# Mutations in a minibinder designed against an archaeal ferredoxin

The target was an archaeal ferredoxin, a member of the iron-sulfur family of electron carriers. Its binding site combined nonpolar helix and loop surfaces with charged side chains and exposed backbone groups.

Target sequence: MSDPIWIVRDYERCTGCRRCELACSIHHDGWMWPEASRVRIFMPFPGVEVPHLCAQCDDYPCVESCPVDALSIDEKTTAVIVDRDACTSCGLCIKACPGDVPTLHPGDNKANICDLCDGDPECVKVCTEAKYDALRLVHERMSKNRKLFARDPIDVAKDLAVKLFGEKGEEVI

Starting binder sequence: QFFKEFDDEILRSIWNYHGHDITMKVEPDDDDGFIASINVDGRGESQRVKLHKDEDKKRDLIDVFADLWHELIYQ

The predicted pose of the binder on its target:
């Protein structure tokens, strides 16, 4: 049994360039389609950028919420996999996620959840190639901190703005 | 796949930023090149690009749009 794979995010390194969104949508959908990307940059203003994507939590509330069993856990990566034919577009997986990370894909309205690109995430590759290293692939069993990334991105942005700019930073969010 | 988007001339690319829709386009140029542009509400930045017909093209184009996005946000 392989260790869980997940993507750690270092919010202070993110520049908001959106390379990750383009790489993700090209990989999954065949063209540059930021709305379809499973990683999405939340940027309330330049200088505060939050790459928002699946936390790869270990309790899988999205999977447990699915009434038709369209969501499963990949044995290799522990990523959530969506059976798009079985999905009924009900949105319960979105409500079950503490970070509201899953979306409904703009093309077919099916659940749209990061699958870690079968262990070789394109978003990490382009972030690394650009030298930002805001997204990094981790092969660690230490997973209790992963759930902390399952947060509303506006709350993450407020914390980040305070860290970067002091208490004044939160006032502009 | 990736080359199909150039044959269609328009990417399906909309970002929402502060209530504005942002459109990305790649269009052929007369000299076998491409013009990449990013537009919000009819205002935009554009850049002529030389694109290879292979996998390097997707990396080049990603960087082009990242640069155009930066120019749009910080103009």
């Amino acid at each position: 049994m392989s260790d869980p794979i997940w993507i750690v995010r270092d919010y202070e390194r993110c520049t908001g360039c959106r390379r990750c969104e383009l790489a993700c949508s090209i990989h999954h959908d065949g063209w540059m389609w930021p709305e379809a990307s499973r990683v999405r940059i939340f940027m309330p203003f330049p200088g505060v950028e939050v790459p928002h994507l699946c936390a790869q939590c270990d309790d899988y509330p999205c999977v447990e919420s699915c009434p038709v069993d369209a969501l499963s856990i990949d044995e290799k990566t522990t990523a959530v996999i969506v059976d798009r034919d079985a999905c009924t577009s009900c949105g319960l997986c979105i409500k079950a996620c503490p970070g509201d990370v899953p979306t409904l894909h703009p093309g077919d309205n099916k659940a749209n959840i990061c699958d870690l690109c079968d262990g070789d995430p394109e978003c990490v590759k382009v972030c690394t190639e650009a030298k930002y290293d805001a997204l990094r692939l981790v092969h660690e069993r230490m997973s209790k901190n992963r759930k902390l990334f399952a947060r509303d991105p506006i709350d993450v942005a407020k914390d980040l703005a305070v860290k970067l700019f002091g208490e004044k930073g939160e006032e502009v969010i | 796949q990736f080359f199909k988007e150039f044959d269609d001339e328009i990417l399906r690319s909309i970002w929402n930023y502060h209530g504005h829709d942002i459109t990305m386009k790649v269009e052929p140029d007369d000299d076998d090149g491409f013009i990449a542009s990013i537009n919000v509400d009819g205002r935009g930045e554009s850049q002529r690009v030389k694109l290879h017909k292979d996998e390097d093209k997707k990396r080049d184009l990603i960087d082009v749009f990242a640069d155009l996005w930066h120019e749009l946000i910080y103009q």

The 75-residue binder initially laid its helix across target Arg19, Leu22 and Ile26, while its strands covered target Met32 and Pro34. Binder Arg59 formed salt bridges with target Glu122 and Glu129, as did binder Asp63 with target Arg19.

All structures and outcomes here were computed, and none rests on a measured affinity. Each mutant was built on and compared with the current lead, the best design up to that point.

## I73P/Y74M

At the end of the binder helix, Ile73 touched target Met43 and Pro46, and Tyr74 also met Pro46. The mutant was predicted to bind worse and was dropped. Pro73 made no lasting contact and Met74 only grazed Pro46. Lost packing or helix distortion by proline could explain the decline.

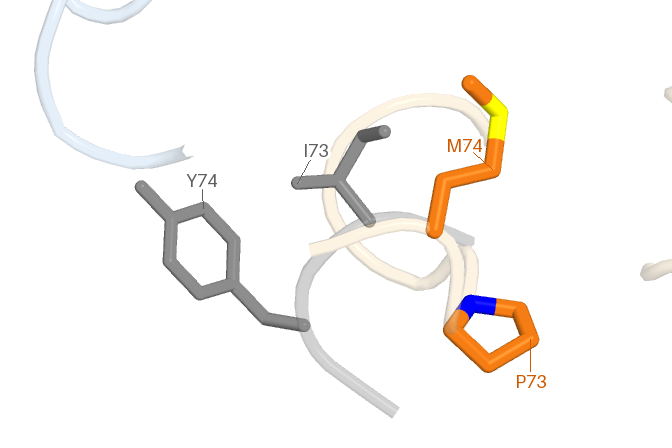
I73P/Y74M with the old binder overlaid on the new pose, old side chains gray and new ones orange; target residues, blue in other close-ups, are too distant to appear. The close-ups each come from a single predicted structure, whose polar contacts are dashed; the text goes by what most predictions agree on, which may be fewer bonds.

## I62L/Y74K

Binder Ile62 projected from the helix among target Arg19, Leu22, Ala23, Ile26 and Met32, while Tyr74 rested on target Pro46. This pair was predicted to diminish binding sharply. Leu62 reached only target Leu22 and Val126, and Lys74 had no stable partner, so either mutation may have cost useful packing.

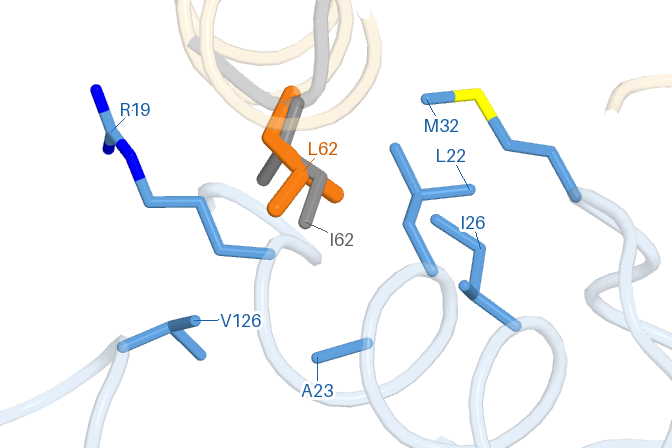
I62L with target Arg19, Leu22, Ala23, Ile26, Met32 and Val126.

## L11M/L61G

Leu11 on the binder's first strand and Leu61 on its helix both touched target Met32. The mutant was a far poorer predicted binder and could not be placed reliably on the target. Glycine removes a side chain and tends to destabilize helices, a plausible cause, although its effect was not isolated.

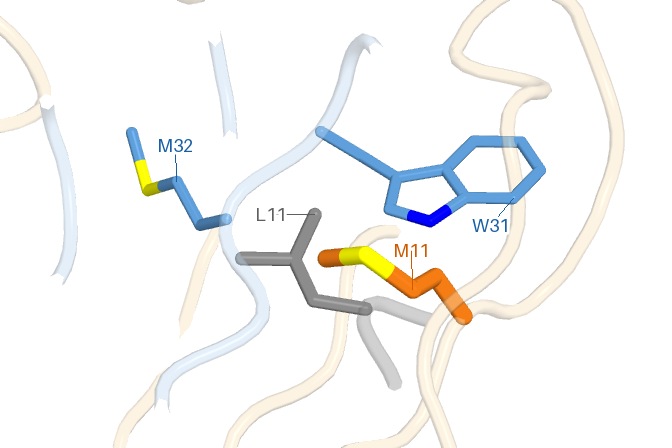
L11M beside target Trp31 and Met32.

## H70R/I73V

In the binder helix, His70 lacked a consistent partner, whereas Ile73 lay against target Met43 and Pro46. The mutant was predicted to bind better and became the current lead. Arg70 hydrogen-bonded to the backbone of target Thr15 and packed against Thr15 and Cys17, while Val73 only brushed the isoleucine's former partners. Binder Asp67 also gained a salt bridge to target Arg19. Together, these additions probably outweighed the lighter packing.

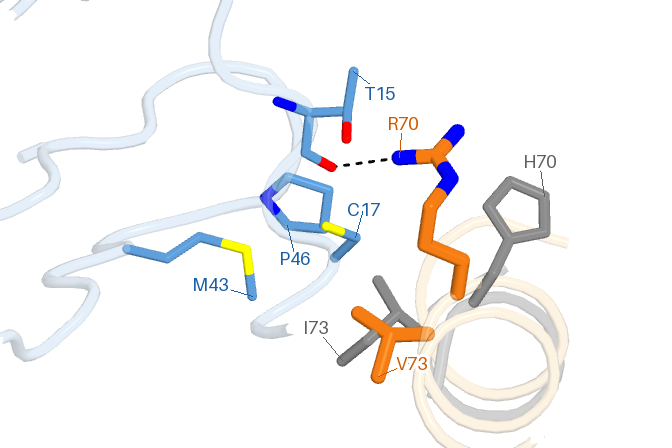
H70R/I73V with target Thr15, Cys17, Met43 and Pro46.

## E5F/F65I

Binder loop residue Glu5 had no persistent contact in the current lead, and helix residue Phe65 touched target Met32. The mutations were predicted to be highly damaging. Phe5 reached target Ile26 and Met32, and Ile65 met target Leu22 and Met32, so the contacts did not explain the loss.

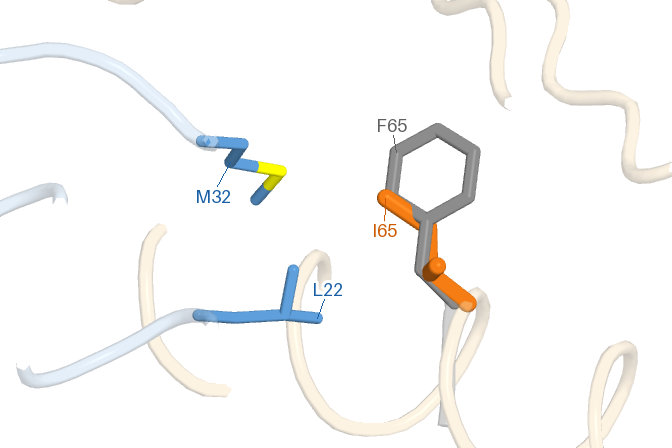
F65I next to target Leu22 and Met32.

## I10L/M24I

On the binder's first two strands, Ile10 touched target Trp31 and Met24 touched target Met32. By the model, this mutant was less likely to bind. Leu10 lost its contact and Ile24 scarcely reached Met32, suggesting poorer coverage of this nonpolar loop.

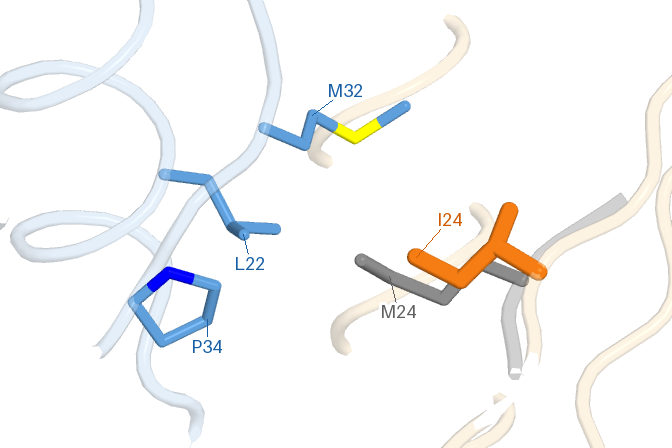
M24I with target Leu22, Met32 and Pro34.

## W15F/I62H

Trp15, on the binder's first strand, now lay against target Trp33, while Ile62 contacted target Arg19, Leu22, Ala23 and Ile26. The mutant was predicted to bind far worse, and no dependable arrangement emerged. Polar histidine may have suited that largely aliphatic patch poorly, though the smaller ring at position 15 could have contributed.

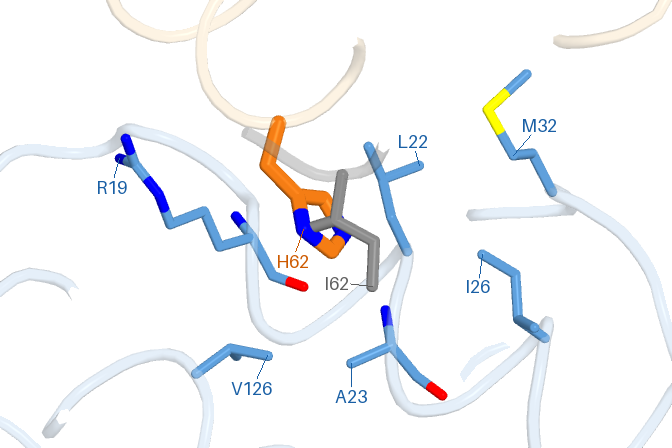
I62H among target Arg19, Leu22, Ala23, Ile26, Met32 and Val126.

## Y17D/I62R

In the current lead, first-strand Tyr17 hydrogen-bonded to target Glu21 and touched Pro34 and Glu35; binder Ile62 occupied the patch around target Leu22. Replacing both gave a much poorer predicted binder with an uncertain placement. Aspartate near two glutamates, or arginine near target Arg19, could have caused repulsion.

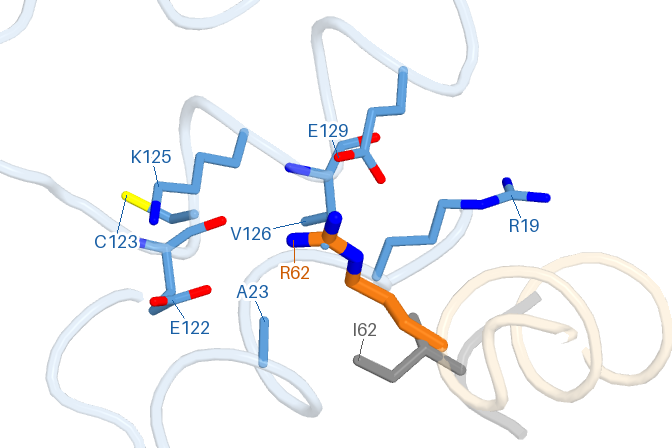
I62R overlaid on the earlier design's pose, with target residues including Arg19, Ala23, Glu122 and Val126.

## Y17F/F65E

Binder Tyr17 was hydrogen-bonded to target Glu21, and Phe65 covered target Met32. The pair was predicted to diminish binding greatly. Phe17, lacking the hydroxyl, lay against target Met43 instead, while Glu65 stayed on Met32. Both the lost bond and a charge against nonpolar surface were plausible costs.

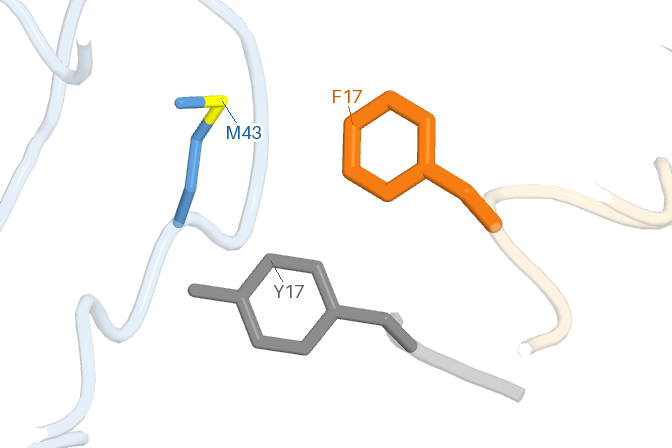
Y17F and target Met43, with the old binder overlaid on the new pose.

## E5F/I35L

Neither binder Glu5 nor third-strand Ile35 consistently touched the target. The mutations were predicted to be tolerated, with about equal binding, and were not kept. Phe5 skimmed target Gly30 and Trp31, and Leu35 remained unengaged. This pointed to F65I as the likelier source of the loss in E5F/F65I.

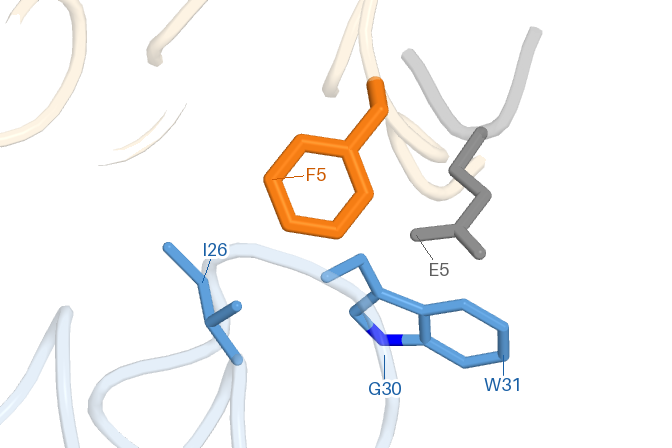
E5F near target Ile26, Gly30 and Trp31.

## L11Y/H18Q

Binder Leu11 no longer held a stable contact, and loop residue His18 only grazed target Arg40 and Ile41. These mutations were predicted to boost binding and joined H70R/I73V in the current lead. Tyr11 packed against target Met32 and hydrogen-bonded to its backbone. Gln18 bonded to target Arg18 and the Ile41 backbone, so new hydrogen bonds at either position may have helped.

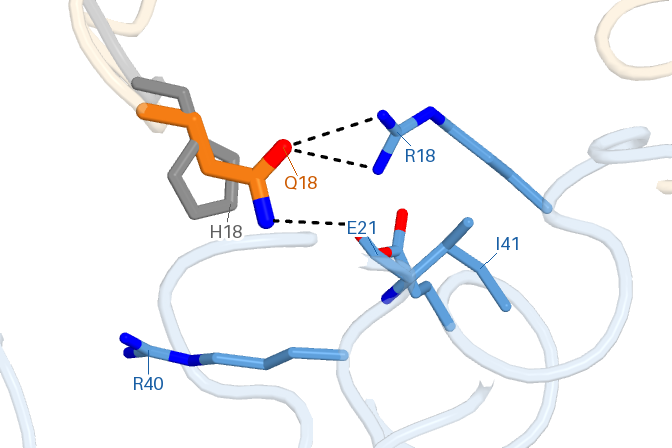
H18Q with target Arg18, Glu21, Arg40 and Ile41.

## R70F/V73W

Binder Arg70 bonded to the backbone of target Thr15, and Val73 rested on target Met43. The mutant was a poorer predicted binder. Trp73 touched target Met43, Phe45 and Pro46 and hydrogen-bonded to Glu49, but Phe70 kept only its packing against Thr15 and Cys17. The added aromatic surface apparently did not compensate for losing arginine's bond or charge.

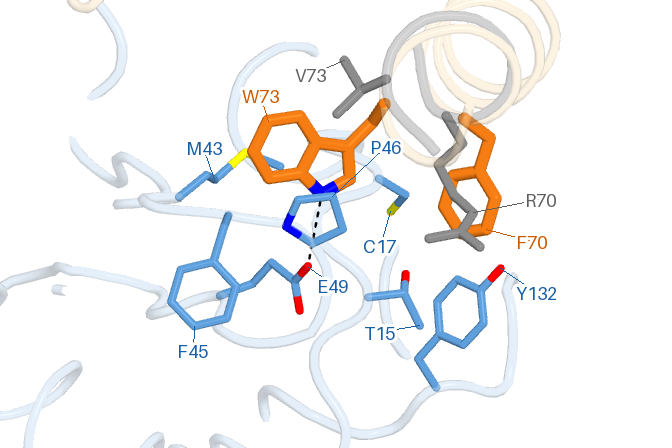
R70F/V73W with target residues including Thr15, Cys17, Met43, Phe45 and Glu49.

## Y17F/I62H

Binder Tyr17 still bonded to target Glu21, and Ile62 still sat against target Leu22 and its neighbors. By the model, the mutant was far less likely to bind, and its placement was unreliable. Each mutation had already appeared in a strongly unfavorable pair, so their contributions remained unresolved.

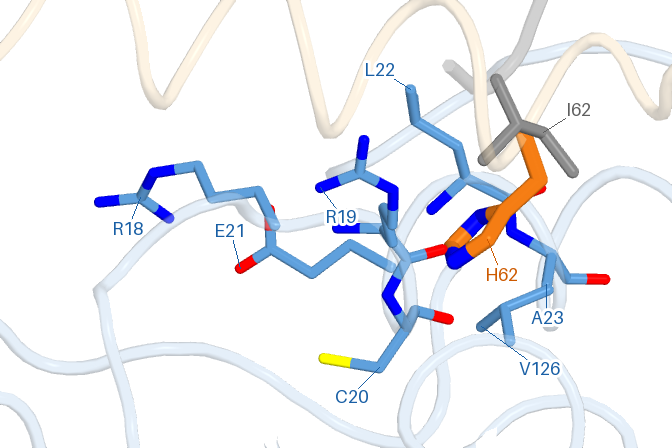
I62H overlaid on the earlier design's pose, with target Arg18 through Ala23 and Val126.

## N16R/I62T

On the binder's first strand, Asn16 lightly touched target Glu35, while Ile62 spanned target Arg19, Leu22, Ala23 and Ile26. This mutant was predicted to bind worse. Arg16 remained marginal, and Thr62 kept only Arg19 and Leu22. Threonine branches like isoleucine but is smaller and polar, so it probably filled the patch incompletely.

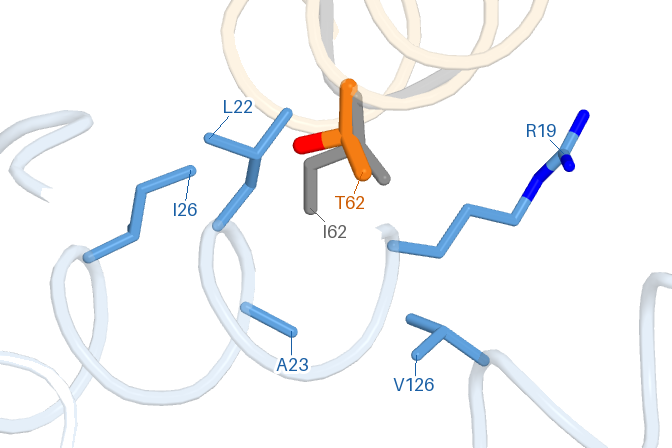
I62T with target Arg19, Leu22, Ala23, Ile26 and Val126.

## S13I/W15M

Along the binder's first strand, Ser13 brushed target Trp31 and Met32, while Trp15 lay against target Trp31, Trp33 and Pro34. The pair was predicted to be advantageous and was retained. Ile13 packed against Trp33 and Met15 against Pro34. Two medium nonpolar side chains may have fitted this surface better than serine and one bulky ring.

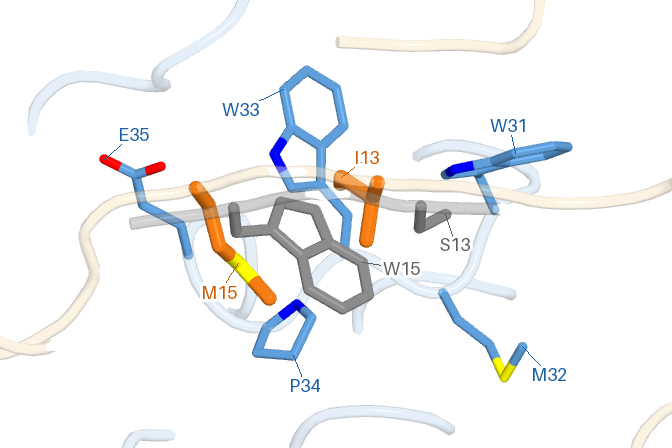
S13I/W15M alongside target Trp31 through Glu35.

## The final design and the target's preferences

The best design combined L11Y/S13I/W15M/H18Q/H70R/I73V. It was predicted to bind far better than the starting binder, with a confidently modelled interface.

Final binder sequence: QFFKEFDDEIYRIIMNYQGHDITMKVEPDDDDGFIASINVDGRGESQRVKLHKDEDKKRDLIDVFADLWRELVYQ

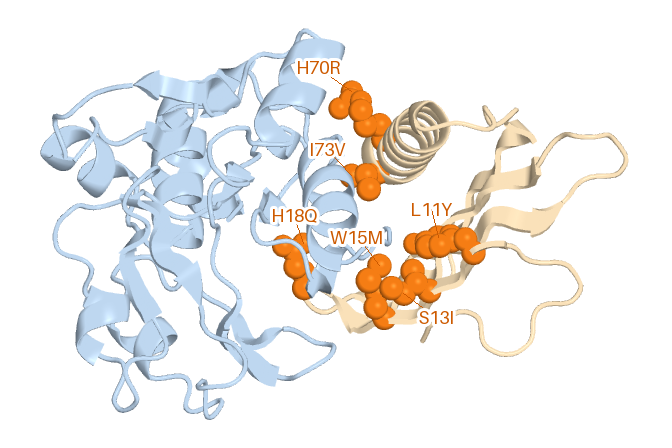
The final complex, with the target pale blue, the binder pale orange and side chains that differ from the start as orange spheres.

Because mutations came in pairs, preferences at single positions remained inferences. The predictions favored a nonpolar center, with binder Ile62 against target Leu22, Ala23 and Ile26, and binder Leu61, Phe65 and Tyr11 around target Met32. Beside it, they favored medium hydrophobic side chains at binder positions 13 and 15, facing target Trp33 and Pro34.

Around this center, the favored designs hydrogen-bonded to the target backbone: binder Tyr11 to Met32, Gln18 to Ile41 and Arg70 to Thr15. They also kept binder Tyr17 for target Glu21, Tyr74 near target Pro46, and the salt bridges of binder Arg59 and Asp63, two residues that were never mutated.

The predictions disfavored pairs that replaced binder Ile62, even with leucine, removed the ring of Phe65 or the hydroxyl of Tyr17, or put glycine or proline in the helix. Added aromatic contact alone did not ensure better predicted binding.